Mutating a nanobody against the transcriptional repressor NrdR

Target, NrdR from Prochlorococcus (possibly one domain of it): MQCPTCQNTDSRVLESRSADTGKSVRRRRECLNCSFRFTTYERVETMPISVLKKDGSRELFNKDKLVTGISRACEKTTFSREAIIDFVDSIESQIIQDSNKDIKSSQIGELILKGLRKENEVAYIRYASVYRKFNGVKDFVSTLESLKGSSKNELASIL

Starting nanobody, numbered sequentially along the chain: EVQLVESGGGVVQPGGSLRLSCAASGSIDDILLSAWYRQAPGKQRELVALIIFNGQIDSADSVKGRFTISRVNAKDTVYLQMNSLRPEDTALYYCYMVVVRRGKIEKYWGQGTLVTVSS

Structure prediction before any mutation:
Amino acid sequence: MQCPTCQNTDSRVLESRSADTGKSVRRRRECLNCSFRFTTYERVETMPISVLKKDGSRELFNKDKLVTGISRACEKTTFSREAIIDFVDSIESQIIQDSNKDIKSSQIGELILKGLRKENEVAYIRYASVYRKFNGVKDFVSTLESLKGSSKNELASIL
Amino acid sequence: EVQLVESGGGVVQPGGSLRLSCAASGSIDDILLSAWYRQAPGKQRELVALIIFNGQIDSADSVKGRFTISRVNAKDTVYLQMNSLRPEDTALYYCYMVVVRRGKIEKYWGQGTLVTVSS
Repeated sequence: MQCPTCQNTDSRVLESRSADTGKSVRRRRECLNCSFRFTTYERVETMPISVLKKDGSRELFNKDKLVTGISRACEKTTFSREAIIDFVDSIESQIIQDSNKDIKSSQIGELILKGLRKENEVAYIRYASVYRKFNGVKDFVSTLESLKGSSKNELASIL
Repeated sequence: EVQLVESGGGVVQPGGSLRLSCAASGSIDDILLSAWYRQAPGKQRELVALIIFNGQIDSADSVKGRFTISRVNAKDTVYLQMNSLRPEDTALYYCYMVVVRRGKIEKYWGQGTLVTVSS
């Protein structure tokens, strides 16, 4: 780590603390050449995941984008923001376990839908309606009918 | 518990108009789908129109251009505007909703409101 004062690369760690909710390590360092003390932050380098979009363009996988989209679908559910973040982390881990680290946006969407169906049916149906951008309402109705919701009453009136 | 209360039915001459309303009472977290069904004497219940949570609609071919479904989210209320009414539109009209309540999907029917189209 290059010293900010003398540019020497040799330093020693005086102290380390967990930072950023455990996602980074804050280290206090002392230059072995000039004794200047400075602070560094260390984070795990994540390998970039390339996403192929439907239009043929490519972008980097963005967890914050997925958290935002799922959070919007889950606004009126019991699926907490912390659980959503953990869920997205699990999706990222599944993609990384594949050897290519190169995935279609449609495959990401299907992974999310499969996981949400297990975790929360309401989140599932709401995300499906946003993600698929149903060309007709019939796709939403068909998806909704595939869920075993309880009927709470028959027809009200027989009198 | 949730109840659906329909209103706006009645007797009307051919070519006339009616507006049905359906209000959900009780604690509801969200309405995923609202629909109107109808059942004429001696016939099976059929879908008339539906609206889903994002505002998209669908309706039976027999009522397209004449009936319009709409909703007011703040009141948990769905409407059916029926124009150019015909004698074959005579039926008992039922409200149907699929809702989220206490984190679960629940389905509810109203008791029905009668629409009679006759001279």

All structures and binding outcomes here were predicted by modelling, not measured.

Mutant 1. L32→G, in CDR1, was predicted to bind far more weakly than the starting design, which remained the incumbent. The leucine had only grazed target I125, R126, F140 and L144, yet the glycine mutant could not be placed reliably. Glycine may have both removed hydrophobic cover and loosened the loop.

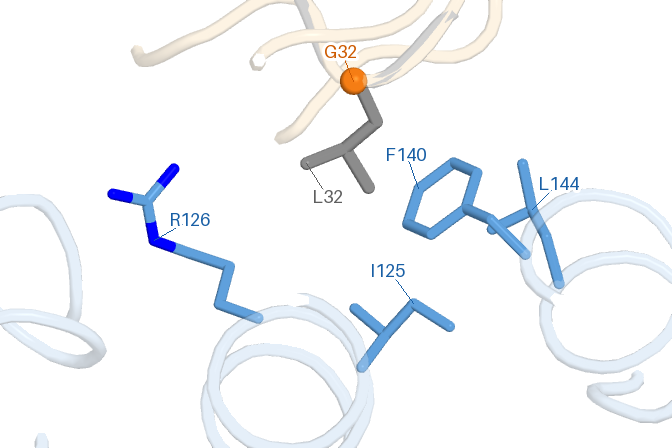
L32→G laid onto the earlier pose near target I125, R126, F140 and L144, with the old side chain gray, the new residue orange and target residues blue. Throughout, dashed lines are the polar contacts of just the one model drawn; the text counts only contacts that most of the models share.

Mutant 2. D30→M in CDR1, with G103→N and K107→G in CDR3, gave tighter predicted binding and became the incumbent. Position 30 lost its salt bridge to target R126, and position 107 its backbone hydrogen bonds to target S150 and K152. N103 hydrogen-bonded to target T78 and packed against V122. The pose shifted, and binder L32 and I105 settled against target I125. The new packing may have outweighed the lost polar contacts, though no single mutation could be credited.

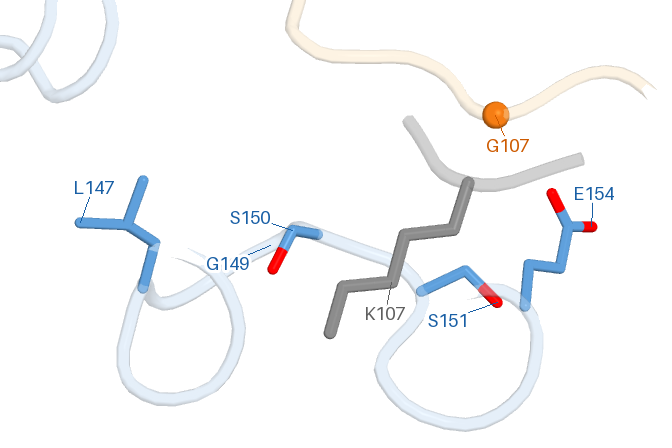
K107→G near target G149, S150, S151 and E154.

Mutant 3. V98→T, in CDR3, left predicted binding about the same and was not kept. Valine had rested against target L155, whereas the similarly sized threonine met L144. Binder W109 gained a hydrogen bond and packing with target E154, without a net benefit.

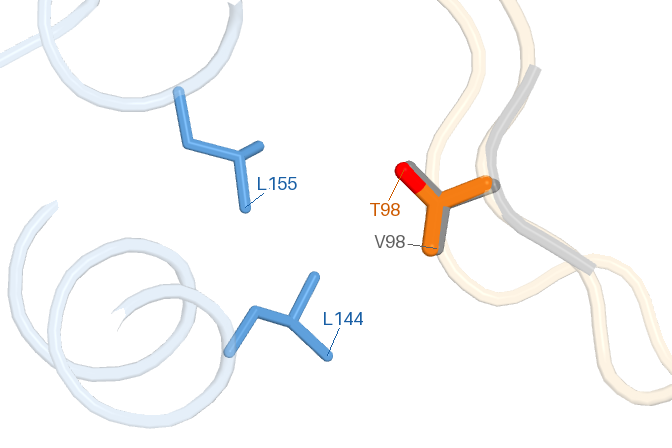
V98→T beside target L144 and L155.

Mutant 4. With I52→R in CDR2 and Y96→F and G107→P in CDR3, the nanobody was predicted to bind far more weakly, and the incumbent stood. No dependable pose emerged. Arginine put a charge where isoleucine had covered target V137 and F140, phenylalanine lacked the hydroxyl for bonding to the target's E154 backbone, and proline constrained the loop. Any of these could have contributed.

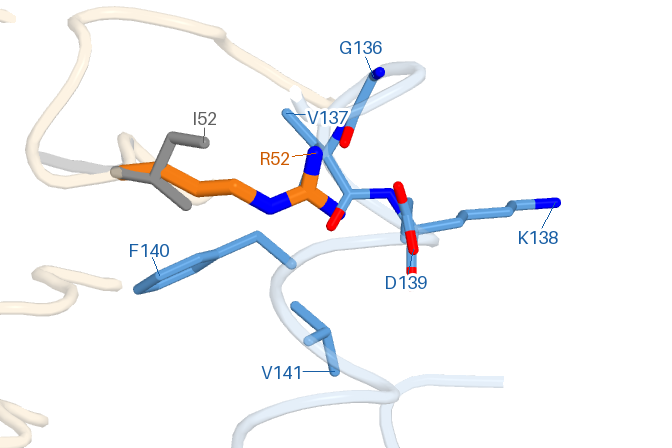
I52→R laid onto the earlier pose near target V137, F140 and V141.

Mutant 5. D58→Y, in CDR2, weakened predicted binding and was dropped. Tyrosine kept the contact with target V137 and reached L159, while binder Y96 picked up target I158. These added contacts did not explain the loss.

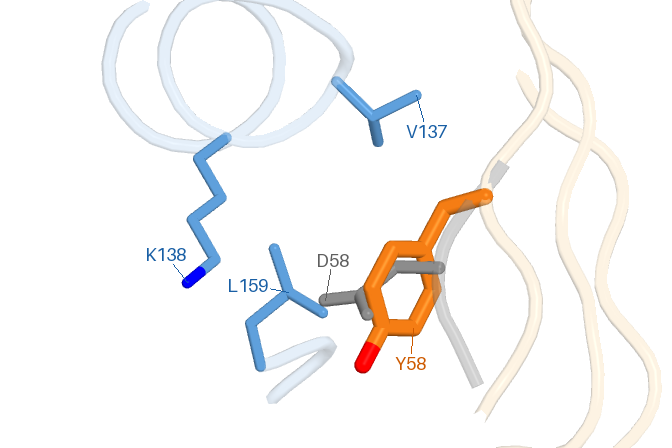
D58→Y with target V137, K138 and L159.

Mutant 6. Y96→W, in CDR3, was predicted to bind more tightly and was carried forward. Tyrosine had hydrogen-bonded to the backbone of target E154 and touched L155. Tryptophan instead lay across S151, E154 and L155, its broader ring probably covering this stretch better. Hydrogen bonds also appeared from the binder's G107 backbone to target S150 and from framework W109 to target E154.

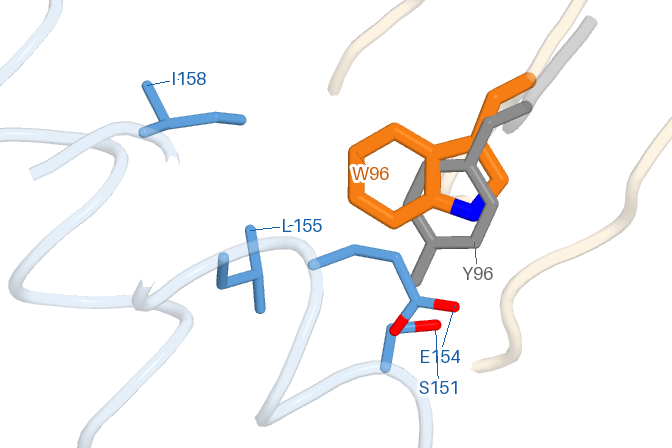
Y96→W among target S151, E154, L155 and I158.

Mutant 7. L33→I, in CDR1, made little difference to predicted binding, so leucine stayed. Isoleucine retained target L144 and added F140, while binder L47 lost target I158. Either aliphatic shape seemed acceptable here.

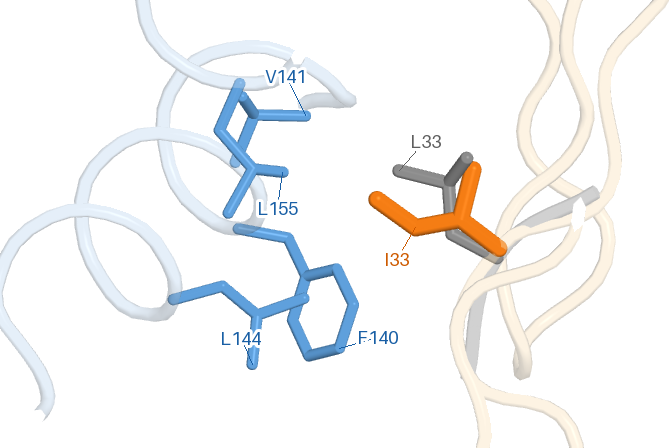
L33→I near target F140, V141 and L144.

Mutant 8. V100→Y, in CDR3, was predicted to bind much more weakly and was discarded. Valine had lightly brushed target V122 and I125. Tyrosine packed against V122, and binder M30 reached target R126, but binder L32 lost its packing with target I125, F140 and L144. The bulky ring may have pried CDR1 off that hydrophobic surface.

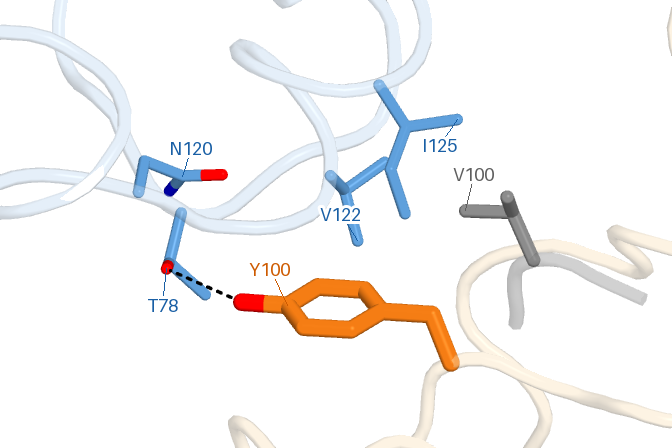
V100→Y near target T78, V122 and I125.

Mutant 9. W96→Y, N103→G and G107→K, three reversions in CDR3, made predicted binding far weaker and were not adopted. The pose shifted, with Y96 hydrogen-bonding to target E145 and K107 forming a salt bridge to it, plus backbone bonds to target S150 and K152. Gone were the tryptophan packing, the N103 bond to target T78, and the contacts of binder L32, L47 and F53 with target F140, I158 and F134, respectively. The new polar bonds and some fresh packing elsewhere apparently did not compensate.

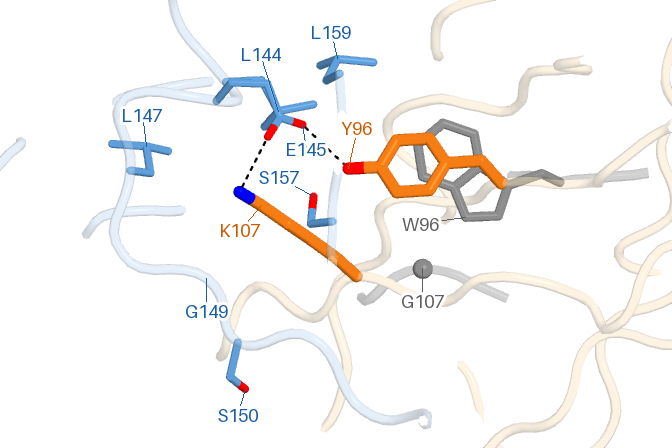
G107→K and W96→Y near target L144, E145 and S150.

Mutant 10. D29→Y in CDR1, with V100→N and I105→P in CDR3, was predicted to bind more weakly, leaving the incumbent in place. Y29 lay against target K76, T77 and T78, N100 met target V122, and P105 traded target I125 for L144 and L147. As in mutant 8, binder L32 came away from target I125, F140 and L144, a plausible cost that could not be assigned to one mutation.

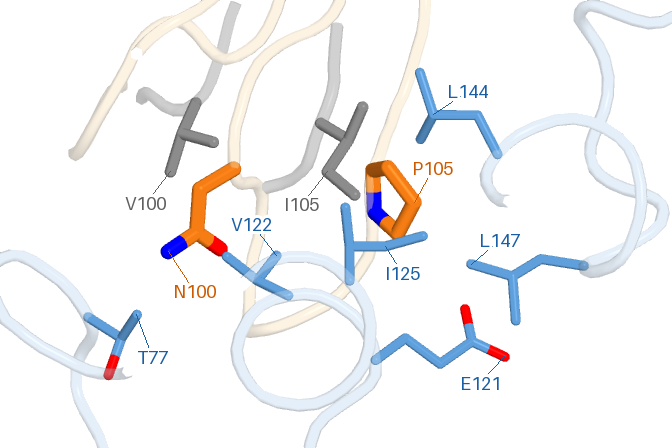
I105→P and V100→N with target V122, I125, L144 and L147.

Mutant 11. I52→L, in CDR2, sharply weakened predicted binding and was rejected. Isoleucine had sat against target V137 and F140, and with leucine no reliable pose was found. Since the two match in size and hydrophobicity, the site probably depended on isoleucine's branching close to the backbone.

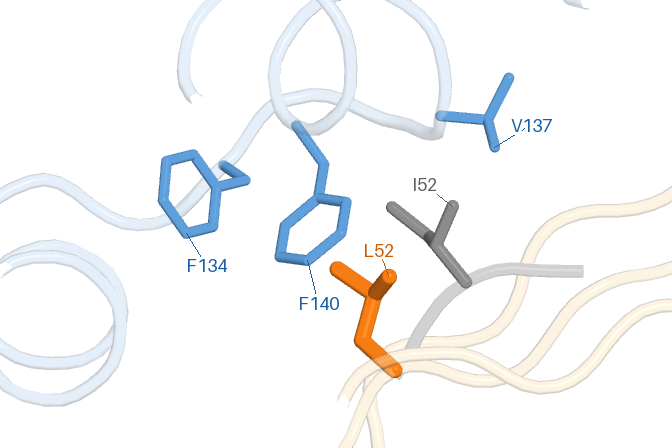
I52→L beside target F134, V137 and F140.

Mutant 12. F53→V in CDR2, with W96→Y and K104→R in CDR3, gave weaker predicted binding and was set aside. Valine kept target S129 and F140 but no longer reached F134. Y96 bonded to the target's A156 backbone in place of tryptophan's broad packing, and position 104 remained peripheral. Reduced aromatic coverage was a likely cause, consistent with mutant 6.

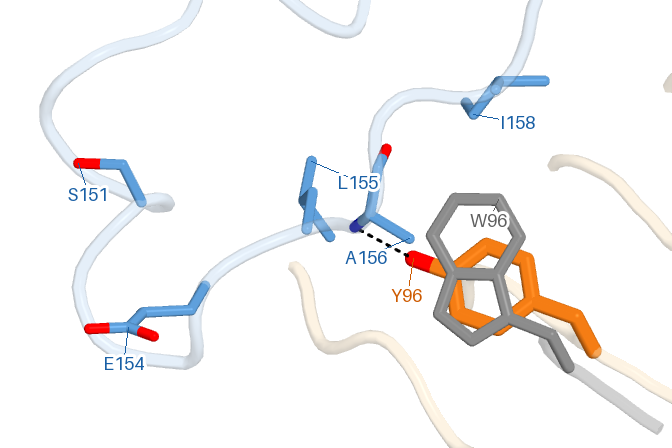
W96→Y near target S151, E154, L155 and A156.

Mutant 13. D29→E and L33→F in CDR1, with G107→K in CDR3, made predicted binding much weaker, and none was retained. The modelled pose was too uncertain to show why. Phenylalanine may have crowded target L144, or lysine may have disturbed the backbone bond from binder G107 to target S150.

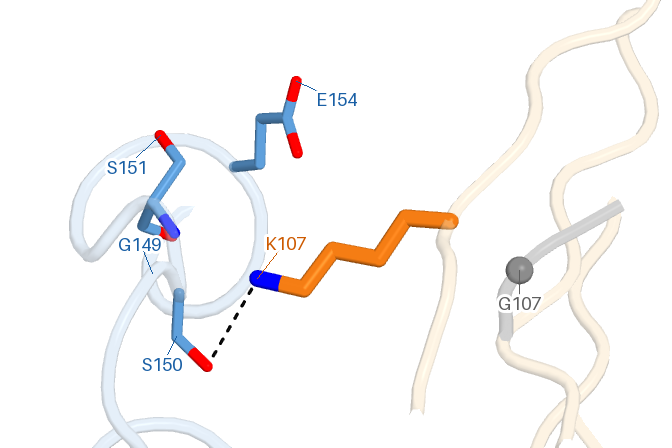
G107→K beside target G149, S150, S151 and E154.

Mutant 14. The combination of L33→I in CDR1 with L50→Y and I52→R in CDR2 was predicted to bind far more weakly and was dropped. It had no trustworthy pose. Because L33→I alone had been neutral, the likelier cause was added bulk or charge in CDR2, where L50 and I52 had together covered target V137, F140 and I158.

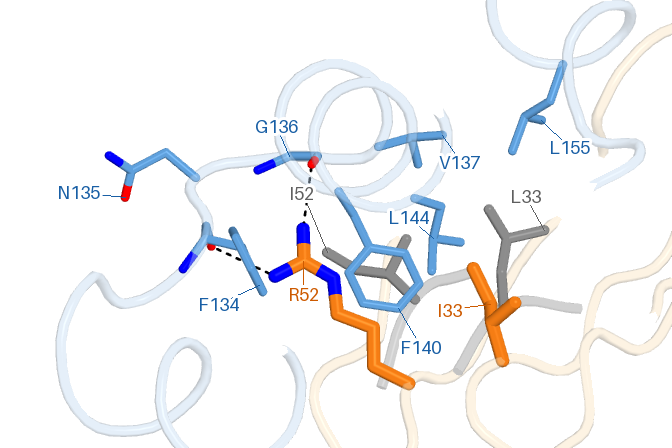
I52→R and L33→I near target V137, F140 and L144.

Mutant 15. D58→E, in CDR2, was predicted to bind about as tightly as the incumbent, which stayed. Both acidic side chains rested against target V137, and the extra methylene found no new partner.

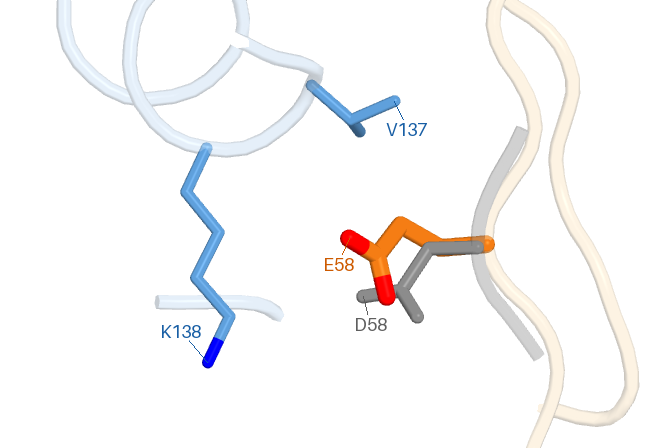
D58→E beside target V137 and K138.

Mutant 16. D29→V, in CDR1, tightened predicted binding and gave a new incumbent. Aspartate had only skimmed target K76 and R126, whereas valine packed against both, presumably along their aliphatic stems. Binder M30 and V100 also closed onto target R126, and M30 onto S129. This packing apparently outweighed the loss of hydrogen bonds from binder N103 and G107 to target T78 and S150.

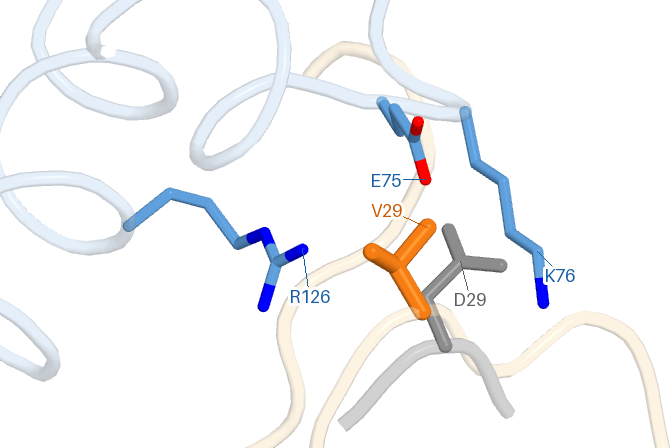
D29→V with target E75, K76 and R126.

Mutant 17. Q56→E, in CDR2, left predicted binding essentially unchanged and was not taken up. Glutamine had leaned on target G136, while glutamate only brushed G136 and V137, suggesting that this contact mattered little.

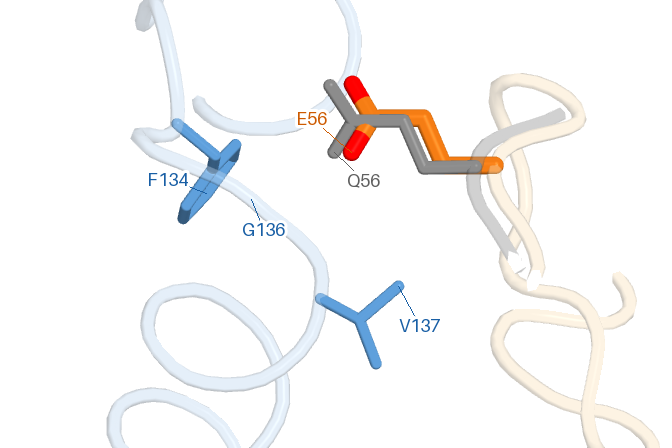
Q56→E near target F134, G136 and V137.

The best design was mutant 16, carrying D29→V, D30→M, Y96→W, G103→N and K107→G. It had a confidently modelled interface and was predicted to bind far more tightly than the starting nanobody.

Final sequence: EVQLVESGGGVVQPGGSLRLSCAASGSIVMILLSAWYRQAPGKQRELVALIIFNGQIDSADSVKGRFTISRVNAKDTVYLQMNSLRPEDTALYYCWMVVVRRNKIEGYWGQGTLVTVSS

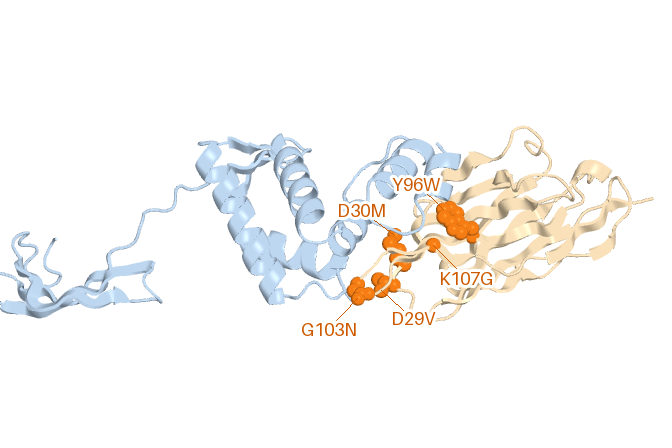
The final complex, with the target pale blue, the binder pale orange and side chains that differ from the start as orange spheres.

Against NrdR, the predictions favored closely fitted hydrophobic packing. At the center, binder L32, L33, L50, I52 and F53 covered target I125, F134, V137, F140, L144 and I158. Only isoleucine served among the residues tried at position 52, while position 33 accepted leucine or isoleucine. On one flank, nonpolar V29 and M30 lay against the target's basic K76 and R126 patch, where aspartates might have seemed the natural choice. On the other, tryptophan was preferred at binder position 96, spanning target S151, E154 and L155, with binder G107 and W109 supplying nearby hydrogen bonds.

The predictions argued against glycine at binder position 32, leucine at 52, and tyrosine at 58 or 100. Arginine at 52 and a return to lysine at 107 also accompanied large predicted losses, though only in combinations. Conservative changes at 56, 58 and 98 were neutral, and extra contacts did not pay when binder L32 lost its hold on target I125 and F140.